Reading an Antibody Interface on a Bacterial Ligand-Binding Domain

The surface that this antibody covers is a patchwork: arginines and acids lie close to a glycine-rich loop and a few greasy side chains. It belongs to the ligand-binding domain of a bacterial AsnC/Lrp-family transcription regulator.

Target sequence: MKAYVLIHVRPGSVPEVVRNLRRVGGILEANMTFGPYDVVAVVETTDVNRLGPLVAGEIQPIPGVLDTLTCLVVDPI

Starting antibody Fv, VH then VL: VH: DVQLVESGGGLVQPGGSLRLSCTVSGISVSRLDITWVRQAPGKGLEYIGYILPLDETDYADSVKGRFTISKDTSKNTVYLQMNSLRAEDTAVYYCARWSIDTRGLDLWGQGTLVTVSS VL: DIQMTQSPSTLSASVGDRVTITCQSSQNLYNPYRLSWYQQKPGKAPKLLIYWASNLQSGVPSRFSGSGSGTEFTLTISSLQPDDFATYYCAGRGSGATITFGQGTKLEIK

Computed backbone of the complex, before any changes:
């Protein structure tokens, strides 16, 4: 299962946050974005219940991360 | 099924070089966190290094500067290049998948033996 | 880097015994997500037993259990079976992505 983690970052901290995300195990993509969120990370897991510990334990503690929103990719049918 | 198979082990002289391969089946290597772990005869497990999906690598202090981890997505293979080999590098070398779900090494290859001896 | 220290180094026990192996980290791990246990039989690759300090990996018998937090963690086998004679390793992950193994505990038949 695939998820997008939308990350709101303190102004000026985007490069540092992206650099730190690239060192987190299981991150498949980490890109700066233009829009209401500053960085989008892509992760995959076999169990949706594993996303919370990743986000809370590995992403949210990164210096410069203000807030996160996780969007789980689902099959429309 | 995802499988990991190590190969390329053998006998090598001190100061020599050897490249190990970790061939992945069942999934693209570009999506995996691969860790190398070794075990000297009769000893415990020792972390060697990793490569992440975004190509970040890290190495244990004991091998830093001598060992390099890389991957070739066209061959679906992770490599461990070992240079300036020493007798203490004699070990069985494993590649293992680090899983985000377990935060552990939940899939291991069978290992390949490297012997560094005159 | 963190250091993981296991005790005992060797444990002799009989089938049916309850055994406990202890693992201590040099630093607080803060989250049990960072502690795992492995079993290795002679001539075989290690196998993940327990992740997140207390969660059983798929296919692991319920006689295995894990507990602990912070700097102290335990692996317990409630009723030892012949298949359980092996070497057991804890592993912890510190602030980098580096994994550190304990030195191992060899569980031998008495």
């Amino acid at each position: 299962m695939k998820a997008y983690v939308l990350i709101h970052v303190r102004p000026g901290s985007v490069p540092e946050v992206v650099r730190n995300l690239r060192r987190v195990g299981g991150i498949l993509e980490a890109n700066m974005t233009f829009g209401p969120y500053d960085v989008v990370a892509v992760v995959e897991t076999t169990d949706v219940n594993r996303l919370g510990p990743l986000v809370a334990g590995e992403i949210q503690p990164i210096p410069g991360v203000l807030d996160t929103l996780t969007c789980l990719v689902v099959d429309p049918i | 099924d995802v499988q990991l198979v190590e190969s390329g082990g053998g006998l090598v002289q001190p100061g020599g070089s050897l490249r190990l391969s970790c061939t992945v089946s069942g999934i693209s290597v570009s999506r995996l966190d691969i860790t190398w772990v070794r075990q000297a005869p009769g000893k415990g497990l020792e972390y060697i290094g990793y490569i992440l999906p975004l190509d970040e690598t890290d190495y244990a202090d004991s091998v830093k500067g001598r060992f390099t981890i890389s991957k070739d997505t066209s061959k679906n293979t992770v490599y461990l290049q070992m240079n300036s080999l020493r007798a203490e590098d004699t070990a069985v070398y494993y590649c293992a998948r680090w899983s985000i779900d377990t935060r552990g090494l939940d899939l291991w290859g069978q290992g390949t033996l490297v012997t560094v001896s005159s | 880097d963190i250091q993981m220290t296991q005790s005992p180094s060797t444990l002799s026990a009989s089938v049916g015994d309850r055994v406990t192996i202890t693992c201590q980290s040099s630093q607080n791990l803060y989250n049990p997500y960072r502690l795992s246990w492995y079993q290795q039989k002679p001539g075989k690759a290690p196998k993940l037993l327990i992740y997140w300090a207390s969660n059983l990996q798929s296919g692991v018998p319920s006689r295995f259990s894990g507990s602990g937090s912070g700097t102290e963690f335990t692996l317990t086998i409630s009723s030892l079976q012949p298949d359980d004679f092996a070497t057991y390793y804890c592993a912890g992950r510190g602030s980098g992505a580096t994994i550190t193994f304990g030195q191992g505990t060899k569980l031998e038949i008495k």

Residues are numbered sequentially along each chain, not by an antibody scheme. The structures and the shifts in binding alike are computed by a prediction model; nothing here has been measured.

In the starting model, VH supplies most of the contacts. Its Leu54 and Glu56 lie over target Arg22, Arg23, Leu28 and Glu29, Asp33 reaches the target's Gly25-Gly26 loop, and Asp101 meets target Thr45, Thr46 and Arg50. VL covers the neighboring helix around target Arg50, Pro53 and Glu58. Each variant below is compared with the reference, meaning the best design so far.

1. Q: The first variant combines VH p.Arg31Phe/VL p.Tyr33Ser/VL p.Arg93Tyr. In the reference, VH Arg31 forms a salt bridge with target Glu44, VL Tyr33 packs on target Pro53, and VL Arg93 forms a salt bridge with target Glu58. What happens to binding?
A: It ranks worse, so the reference stays. The model does not place the variant confidently, and its new contacts cannot be read. A likely factor is the removal of two positive charges that faced target acids, though the three mutations cannot be separated.

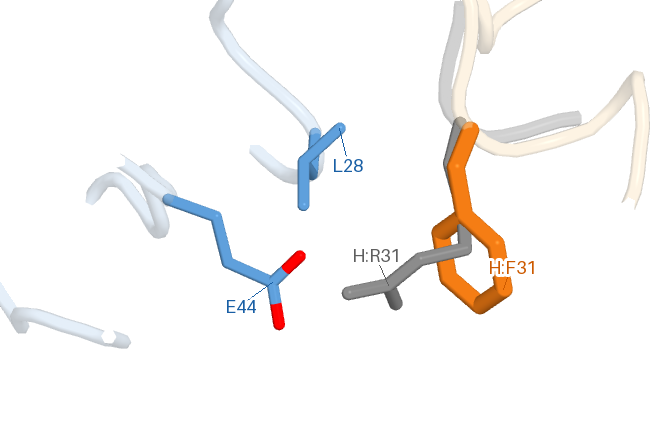
VH p.Arg31Phe laid onto the earlier design's pose, with the old side chain gray, the new one orange and target Leu28 and Glu44 blue. Throughout, dashed lines are the polar contacts of just the one model drawn; only those that persist from model to model count as bonds in the text.

2. Q: VL p.Asn31Asp changes a CDR-L1 residue that has no steady contact with the target. Can it matter?
A: Computed binding goes up, and the variant becomes the reference. Asp31 makes no steady contact either, so the contacts leave the gain unexplained.

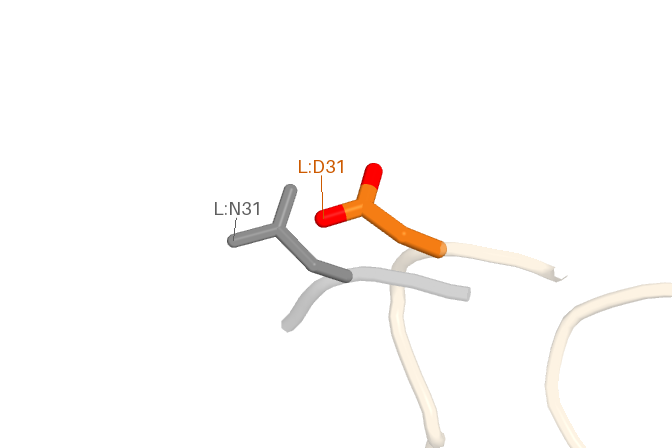
VL p.Asn31Asp, with no target residue close enough to be drawn.

3. Q: VH p.Pro53Ile alters CDR-H2, where Pro53 packs on target Leu28. What does isoleucine do there?
A: The variant is predicted to strengthen binding by a large margin and is carried forward. Ile53 packs on target Gly26 as well as Leu28. Elsewhere, VH Asp101 gains a backbone hydrogen bond to target Arg50 but loses its side-chain bond to Thr45, VL Arg34 bonds to the backbone of target Gly57, and the backbones of VL Ala97 and target Arg23 pair. Isoleucine's larger greasy side chain probably covers this nonpolar patch better.

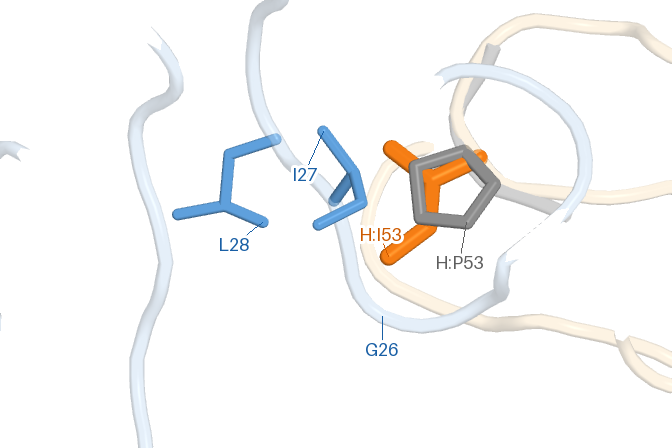
VH p.Pro53Ile beside target Gly26, Ile27 and Leu28.

4. Q: VH p.Asp101Thr changes a CDR-H3 residue that packs on target Thr45, Thr46 and Arg50. Asp101 also hydrogen-bonds to Thr46, through both its side chain and its backbone, and its own backbone bonds to Arg50. Is threonine a fair substitute?
A: The score falls far below the reference, which is kept. No trustworthy placement emerges for Thr101. Threonine is polar but uncharged, so the loss of a negative charge near target Arg50 may be what hurts.

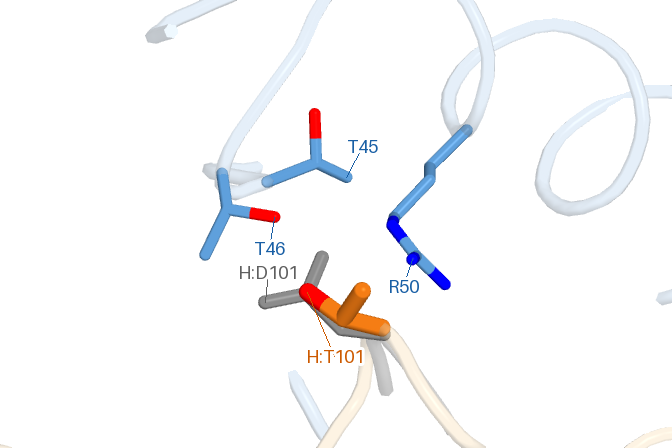
VH p.Asp101Thr laid onto the earlier design's pose, with target Thr45, Thr46 and Arg50.

5. Q: VL p.Ala97Pro sits in CDR-L3, where the backbone of Ala97 hydrogen-bonds with that of target Arg23. What follows?
A: This variant is expected to enhance affinity and becomes the reference. Yet Pro97 only grazes target Arg23, Val24 and Gly25, while VH Leu52 no longer packs on Gly25 and VL Arg34 loses its bond to the Gly57 backbone. The visible contacts do not account for the improvement.

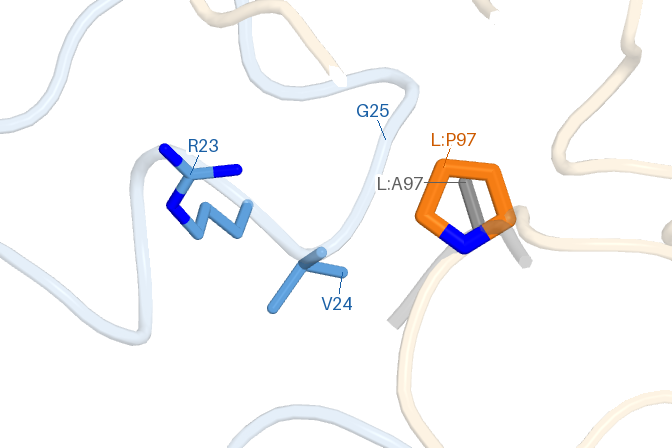
VL p.Ala97Pro near target Arg23, Val24 and Gly25.

6. Q: VH p.Arg31Phe/VH p.Asp101His/VL p.Tyr33Phe touches three contact residues. Arg31 pairs with target Glu44, Asp101 engages target Thr45, Thr46 and Arg50, and Tyr33 packs on target Pro53. How does the set fare?
A: It ranks far worse, and the reference is unchanged. Again the model gives no dependable position for the new residues. Two charged side chains that suited their surroundings are gone, which may explain the drop, but no single mutation can be blamed.

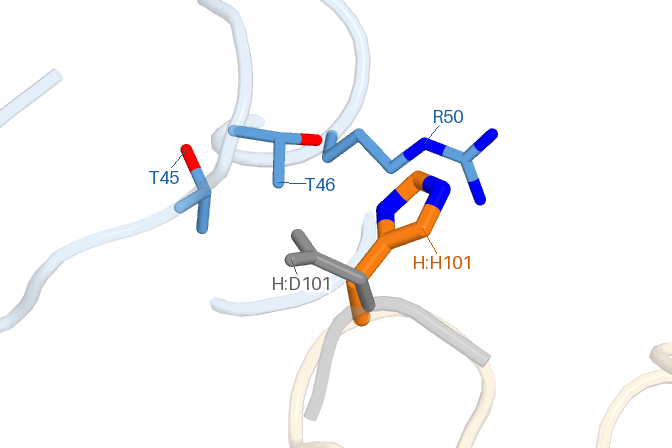
VH p.Asp101His laid onto the earlier design's pose, with target Thr45, Thr46 and Arg50.

7. Q: VH p.Trp98Phe trims a CDR-H3 aromatic that packs on target Gly25. Is the larger ring system needed?
A: Computed binding is essentially level, and the reference stays. Phe98 still packs on Gly25. VL Arg34 regains its bond to the Gly57 backbone, while VH Asp101 stops packing on Thr45. Either aromatic side chain seems able to cover the glycine.

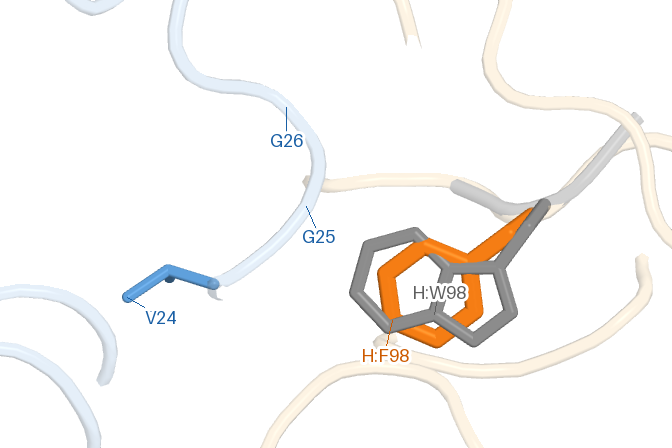
VH p.Trp98Phe over target Val24, Gly25 and Gly26.

8. Q: VH p.Leu54Phe/VH p.Glu56Leu/VH p.Arg103Tyr alters three contacts together. Leu54 packs on target Arg22, Ile27, Leu28 and Glu29 and has a backbone bond to Arg22; Glu56 forms salt bridges with Arg22 and Arg23; Arg103 forms one with Glu58 and bonds to the Pro53 backbone. What is the result?
A: Binding is predicted to weaken greatly, so the reference is retained. Phe54 keeps the packing but not the backbone bond, Leu56 packs on both arginines without salt bridges, and Tyr103 merely packs on Glu58. VH Ile53 also leaves Gly26, although VL Arg93 gains a bond to the Val24 backbone. Lost charge pairing is a plausible cause, with the individual shares unknown.

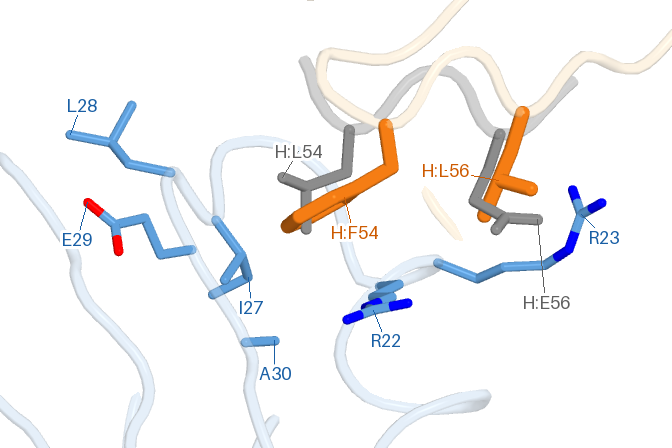
VH p.Leu54Phe and VH p.Glu56Leu, with target Arg22, Arg23, Ile27, Leu28, Glu29 and Ala30.

9. Q: VH p.Trp98Phe/VL p.Tyr51Asp/VL p.Gly94Leu brings back the CDR-H3 mutation with two in VL. Trp98 packs on target Gly25, Tyr51 hydrogen-bonds to target Arg50, and Gly94 has no steady contact. Does the company matter?
A: The variant scores above the reference and replaces it. Phe98 still covers Gly25, Asp51 forms a salt bridge with Arg50, and Leu94 remains out of contact. VH Ile100 moves its packing from target Leu54 to Val43, VH Asp101 regains its bond to Thr45 but stops packing on Arg50, VH Arg103 bonds to the Val24 backbone, and VL Tyr33 leaves Pro53. Since p.Trp98Phe alone was neutral, the new charge pair may contribute, but the VL mutations were not tested apart.

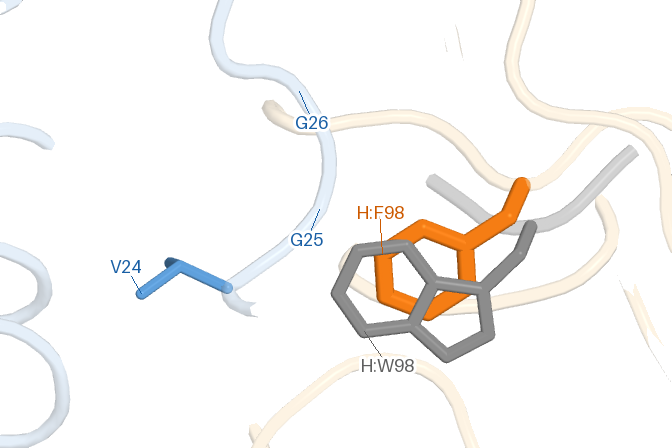
VH p.Trp98Phe with target Val24, Gly25 and Gly26.

10. Q: VH p.Ile53Phe enlarges the residue that packs on target Gly26 and Leu28. Is bigger better?
A: It ranks worse, and the reference holds. Phe53 packs on Leu28 but not Gly26, even as VL Tyr33 and VL Arg34 gain a hydrogen bond and a salt bridge to target Glu58. The bulkier ring probably fits this spot less well.

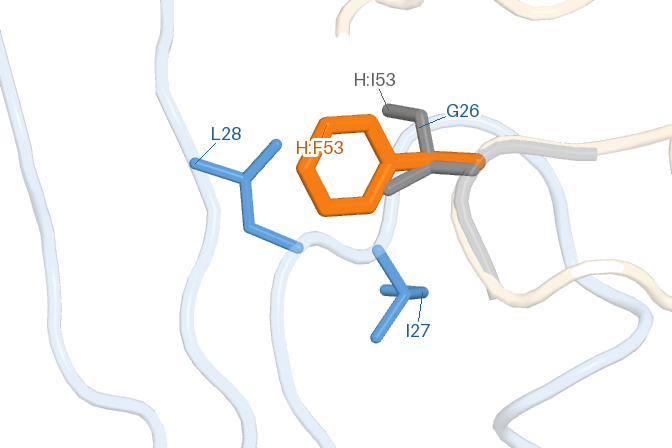
VH p.Ile53Phe beside target Gly26, Ile27 and Leu28.

11. Q: VH p.Ile53Pro puts the original proline back in place of the isoleucine that packs on target Gly26 and Leu28. Does the present background tolerate it?
A: Predicted affinity drops sharply, so isoleucine remains. Pro53 touches only Leu28. The backbone bond from VH Thr57 to Arg23 disappears, as does packing of VL Tyr33 and VL Trp52 on Leu54. VH Leu52 gains Gly25, VH Ile100 gains Leu54, and VL Tyr33 bonds to the Gly57 backbone, without making up the deficit. Proline's smaller nonpolar surface is a likely reason.

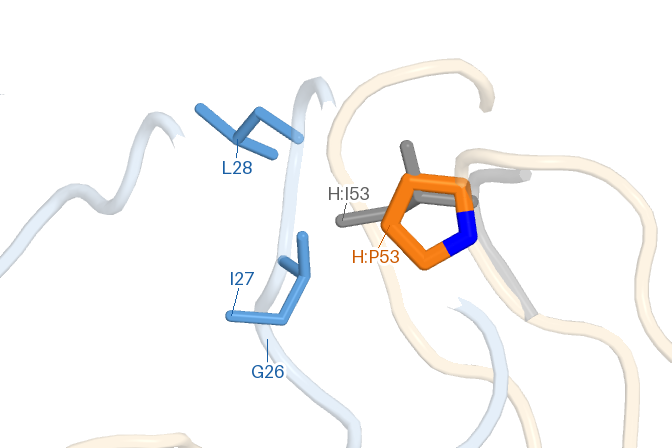
VH p.Ile53Pro beside target Gly26, Ile27 and Leu28.

12. Q: VH p.Tyr50Gly removes a CDR-H2 side chain that only brushes target Arg23. Is it dispensable?
A: The variant is expected to reduce affinity and is set aside. Gly50 has no steady contact. VH Asp58 now forms a salt bridge with Arg23, VL Pro97 packs on Arg23 and VH Ile100 on Leu54, but Ile100 leaves Val43 and VH Arg103 loses its bonds to the Val24 and Gly25 backbones. Tyr50 may matter mainly by supporting its neighbors.

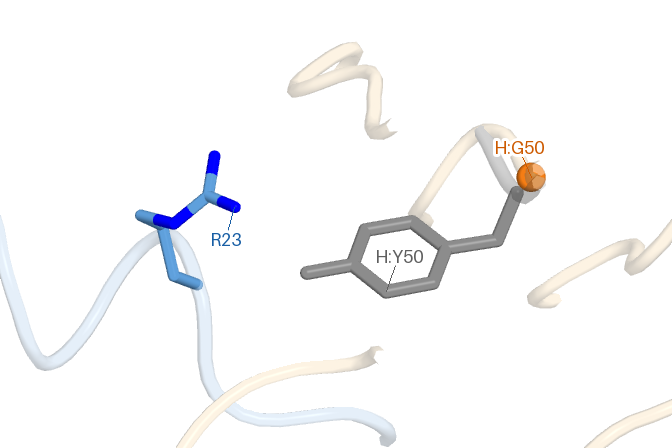
VH p.Tyr50Gly near target Arg23.

13. Q: VL p.Asn55Asp adds a negative charge where Asn55 lightly touches target Arg50. Does it help?
A: There is no real change, and the reference stays. Asp55 does form a salt bridge with Arg50. VL Asp51 already pairs with that arginine, so a second acid may add little.

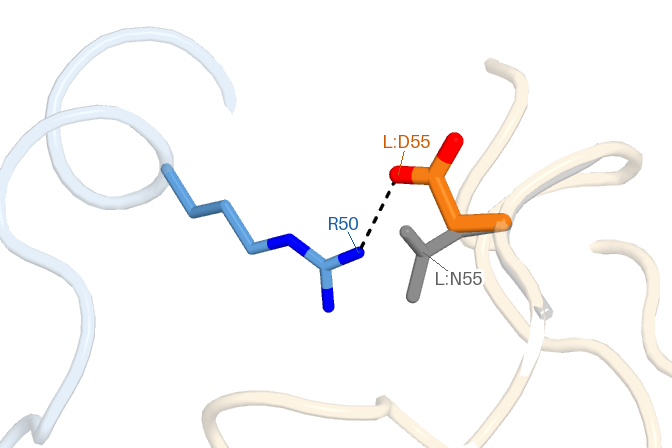
VL p.Asn55Asp facing target Arg50.

14. Q: VH p.Leu54Ala shortens the side chain that packs on target Arg22, Ile27, Leu28 and Glu29, at a position whose backbone also bonds to Arg22. How much rests on it?
A: A great deal, by prediction: the variant ranks far below the reference, which is kept. Ala54 packs only on Arg22, and its backbone bond is gone. VH Glu56 loses its salt bridge with Arg22, VH Ile100 its packing on Val43, and VH Arg103 its bond to the Val24 backbone. Alanine is probably too small to fill the space.

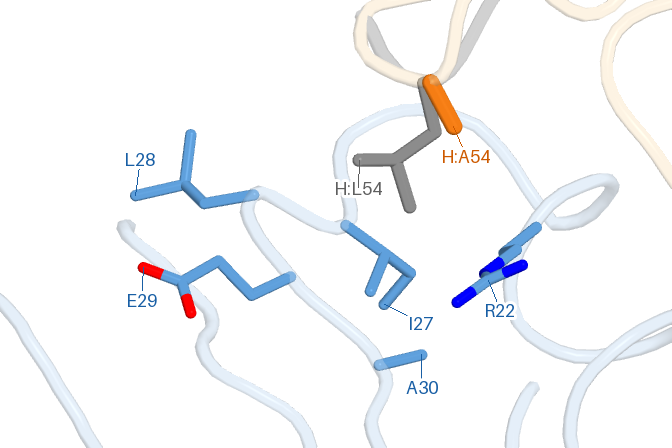
VH p.Leu54Ala with target Arg22, Ile27, Leu28, Glu29 and Ala30.

15. Q: VL p.Gly96Thr adds a side chain where the backbone of Gly96 bonds to target Glu58. What is the effect?
A: Computed binding stays about where it was, and the mutation is not adopted. Thr96 just grazes Arg23 and the backbone bond is lost, but VL Arg34 forms a salt bridge with Glu58 and VL Pro97 packs on Val24. Gains and losses may roughly cancel.

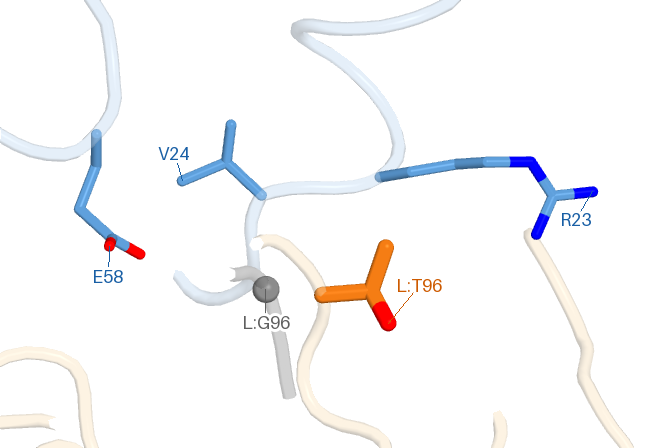
VL p.Gly96Thr near target Arg23, Val24 and Glu58.

16. Q: VH p.Thr57Leu replaces a polar side chain at a position whose backbone bonds to target Arg23. Does the side chain count?
A: Hardly: the variant ranks level with the reference, which remains. Leu57 keeps the backbone bond, and VL Arg34 gains a salt bridge with Glu58. The useful contact here appears not to depend on the side chain.

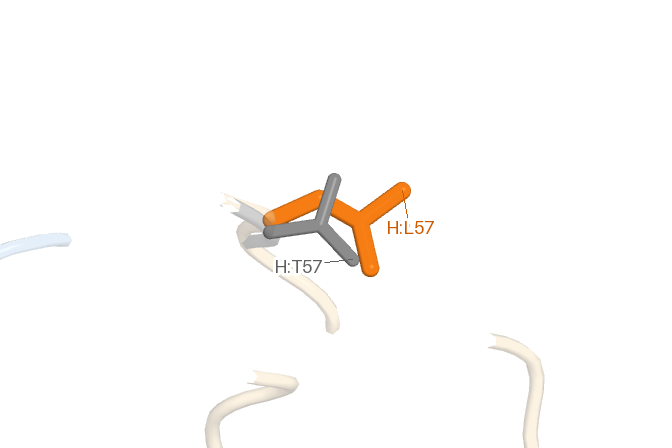
VH p.Thr57Leu, with no target residue close enough to be drawn.

17. Q: VL p.Ser95Gly deletes a small side chain that barely reaches target Glu58. Is anything lost?
A: Nothing notable in predicted affinity, and the reference stands. Gly95 makes the same faint contact. VL Tyr33 and VL Arg34 gain polar contacts with Glu58 and VH Ile100 packs on Leu54, while VL Tyr33 and VL Trp52 cease to. So slight a contact probably contributes little.

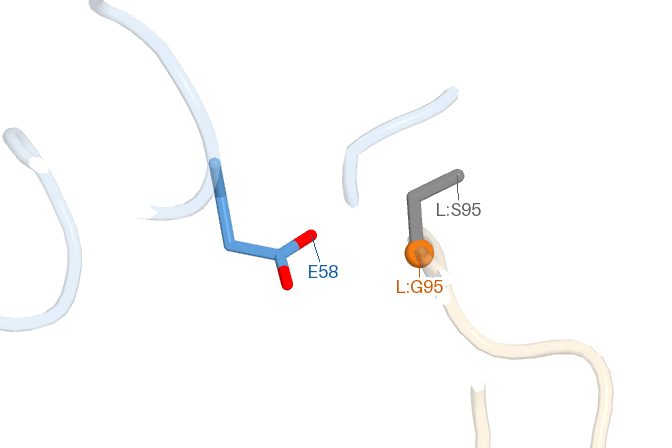
VL p.Ser95Gly near target Glu58.

18. Q: VH p.Asp33Leu swaps an acid for a greasy residue in CDR-H1. Asp33 packs on target Gly25 and its side chain bonds to the Gly26 backbone. Can packing alone suffice?
A: Binding is predicted to be much weaker, and the reference is kept. Leu33 still packs on Gly25 but cannot replace the hydrogen bond. VH Leu52 leaves Arg23, and VH Leu54 loses its backbone bond to Arg22 and its packing on Ile27, though VH Ile100 gains Leu54. Losing a polar partner for the loop is the likely problem.

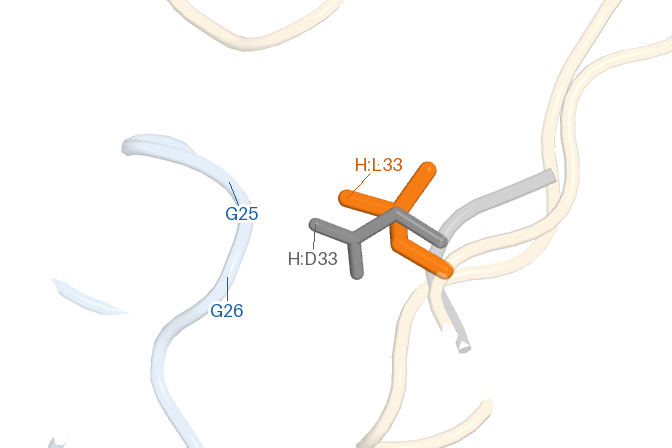
VH p.Asp33Leu with target Gly25 and Gly26.

The overall best is therefore the variant from paragraph 9. It carries VH p.Pro53Ile/VH p.Trp98Phe/VL p.Asn31Asp/VL p.Tyr51Asp/VL p.Gly94Leu/VL p.Ala97Pro and ranks far better than the starting design by prediction.

Final design, VH then VL: VH: DVQLVESGGGLVQPGGSLRLSCTVSGISVSRLDITWVRQAPGKGLEYIGYILILDETDYADSVKGRFTISKDTSKNTVYLQMNSLRAEDTAVYYCARFSIDTRGLDLWGQGTLVTVSS VL: DIQMTQSPSTLSASVGDRVTITCQSSQNLYDPYRLSWYQQKPGKAPKLLIDWASNLQSGVPSRFSGSGSGTEFTLTISSLQPDDFATYYCAGRLSGPTITFGQGTKLEIK

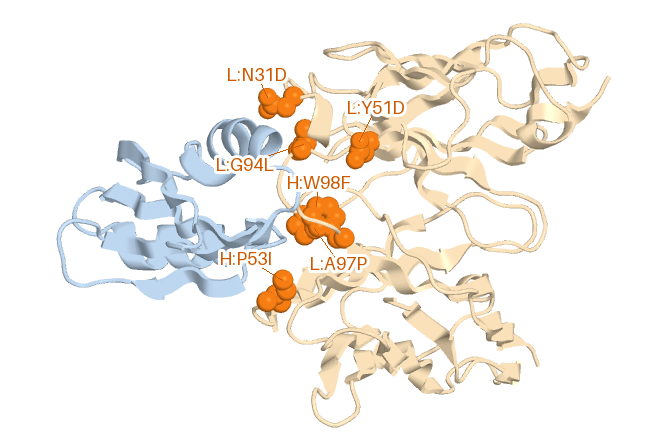
The whole final complex, with the target pale blue, the binder pale orange and the side chains that differ from the start shown as orange spheres.

What does this target want from a binder? The predictions favor a VH-centered interface that matches both charge and shape. At VH 53, isoleucine suits target Gly26 and Leu28 better than proline or phenylalanine. At VH 54, leucine is favored and alanine is too small; phenylalanine failed only in company, so its own effect is unknown. VH 33 and VH 101 should stay aspartate, the first for the glycine loop, the second for target Thr45, Thr46 and Arg50.

Charge pairing is the wider theme. VH Glu56 faces target Arg22 and Arg23, VH Arg31 faces Glu44, and VH Arg103 and VL Arg93 face Glu58. Keeping these is prudent, though each was changed only alongside other residues. An acid at VL 51 suits Arg50, again with its own share unproven, and another at VL 55 adds nothing clear.

VH 98 accepts either tryptophan or phenylalanine, and VH 50 should not be stripped to glycine. VH 57, VL 95 and VL 96 tolerate the changes tried. Aspartate at VL 31 and proline at VL 97 are favored for reasons the contacts do not reveal. Above all, avoid removing a charge that already has a partner, or hollowing out the packing around VH 53 and VH 54.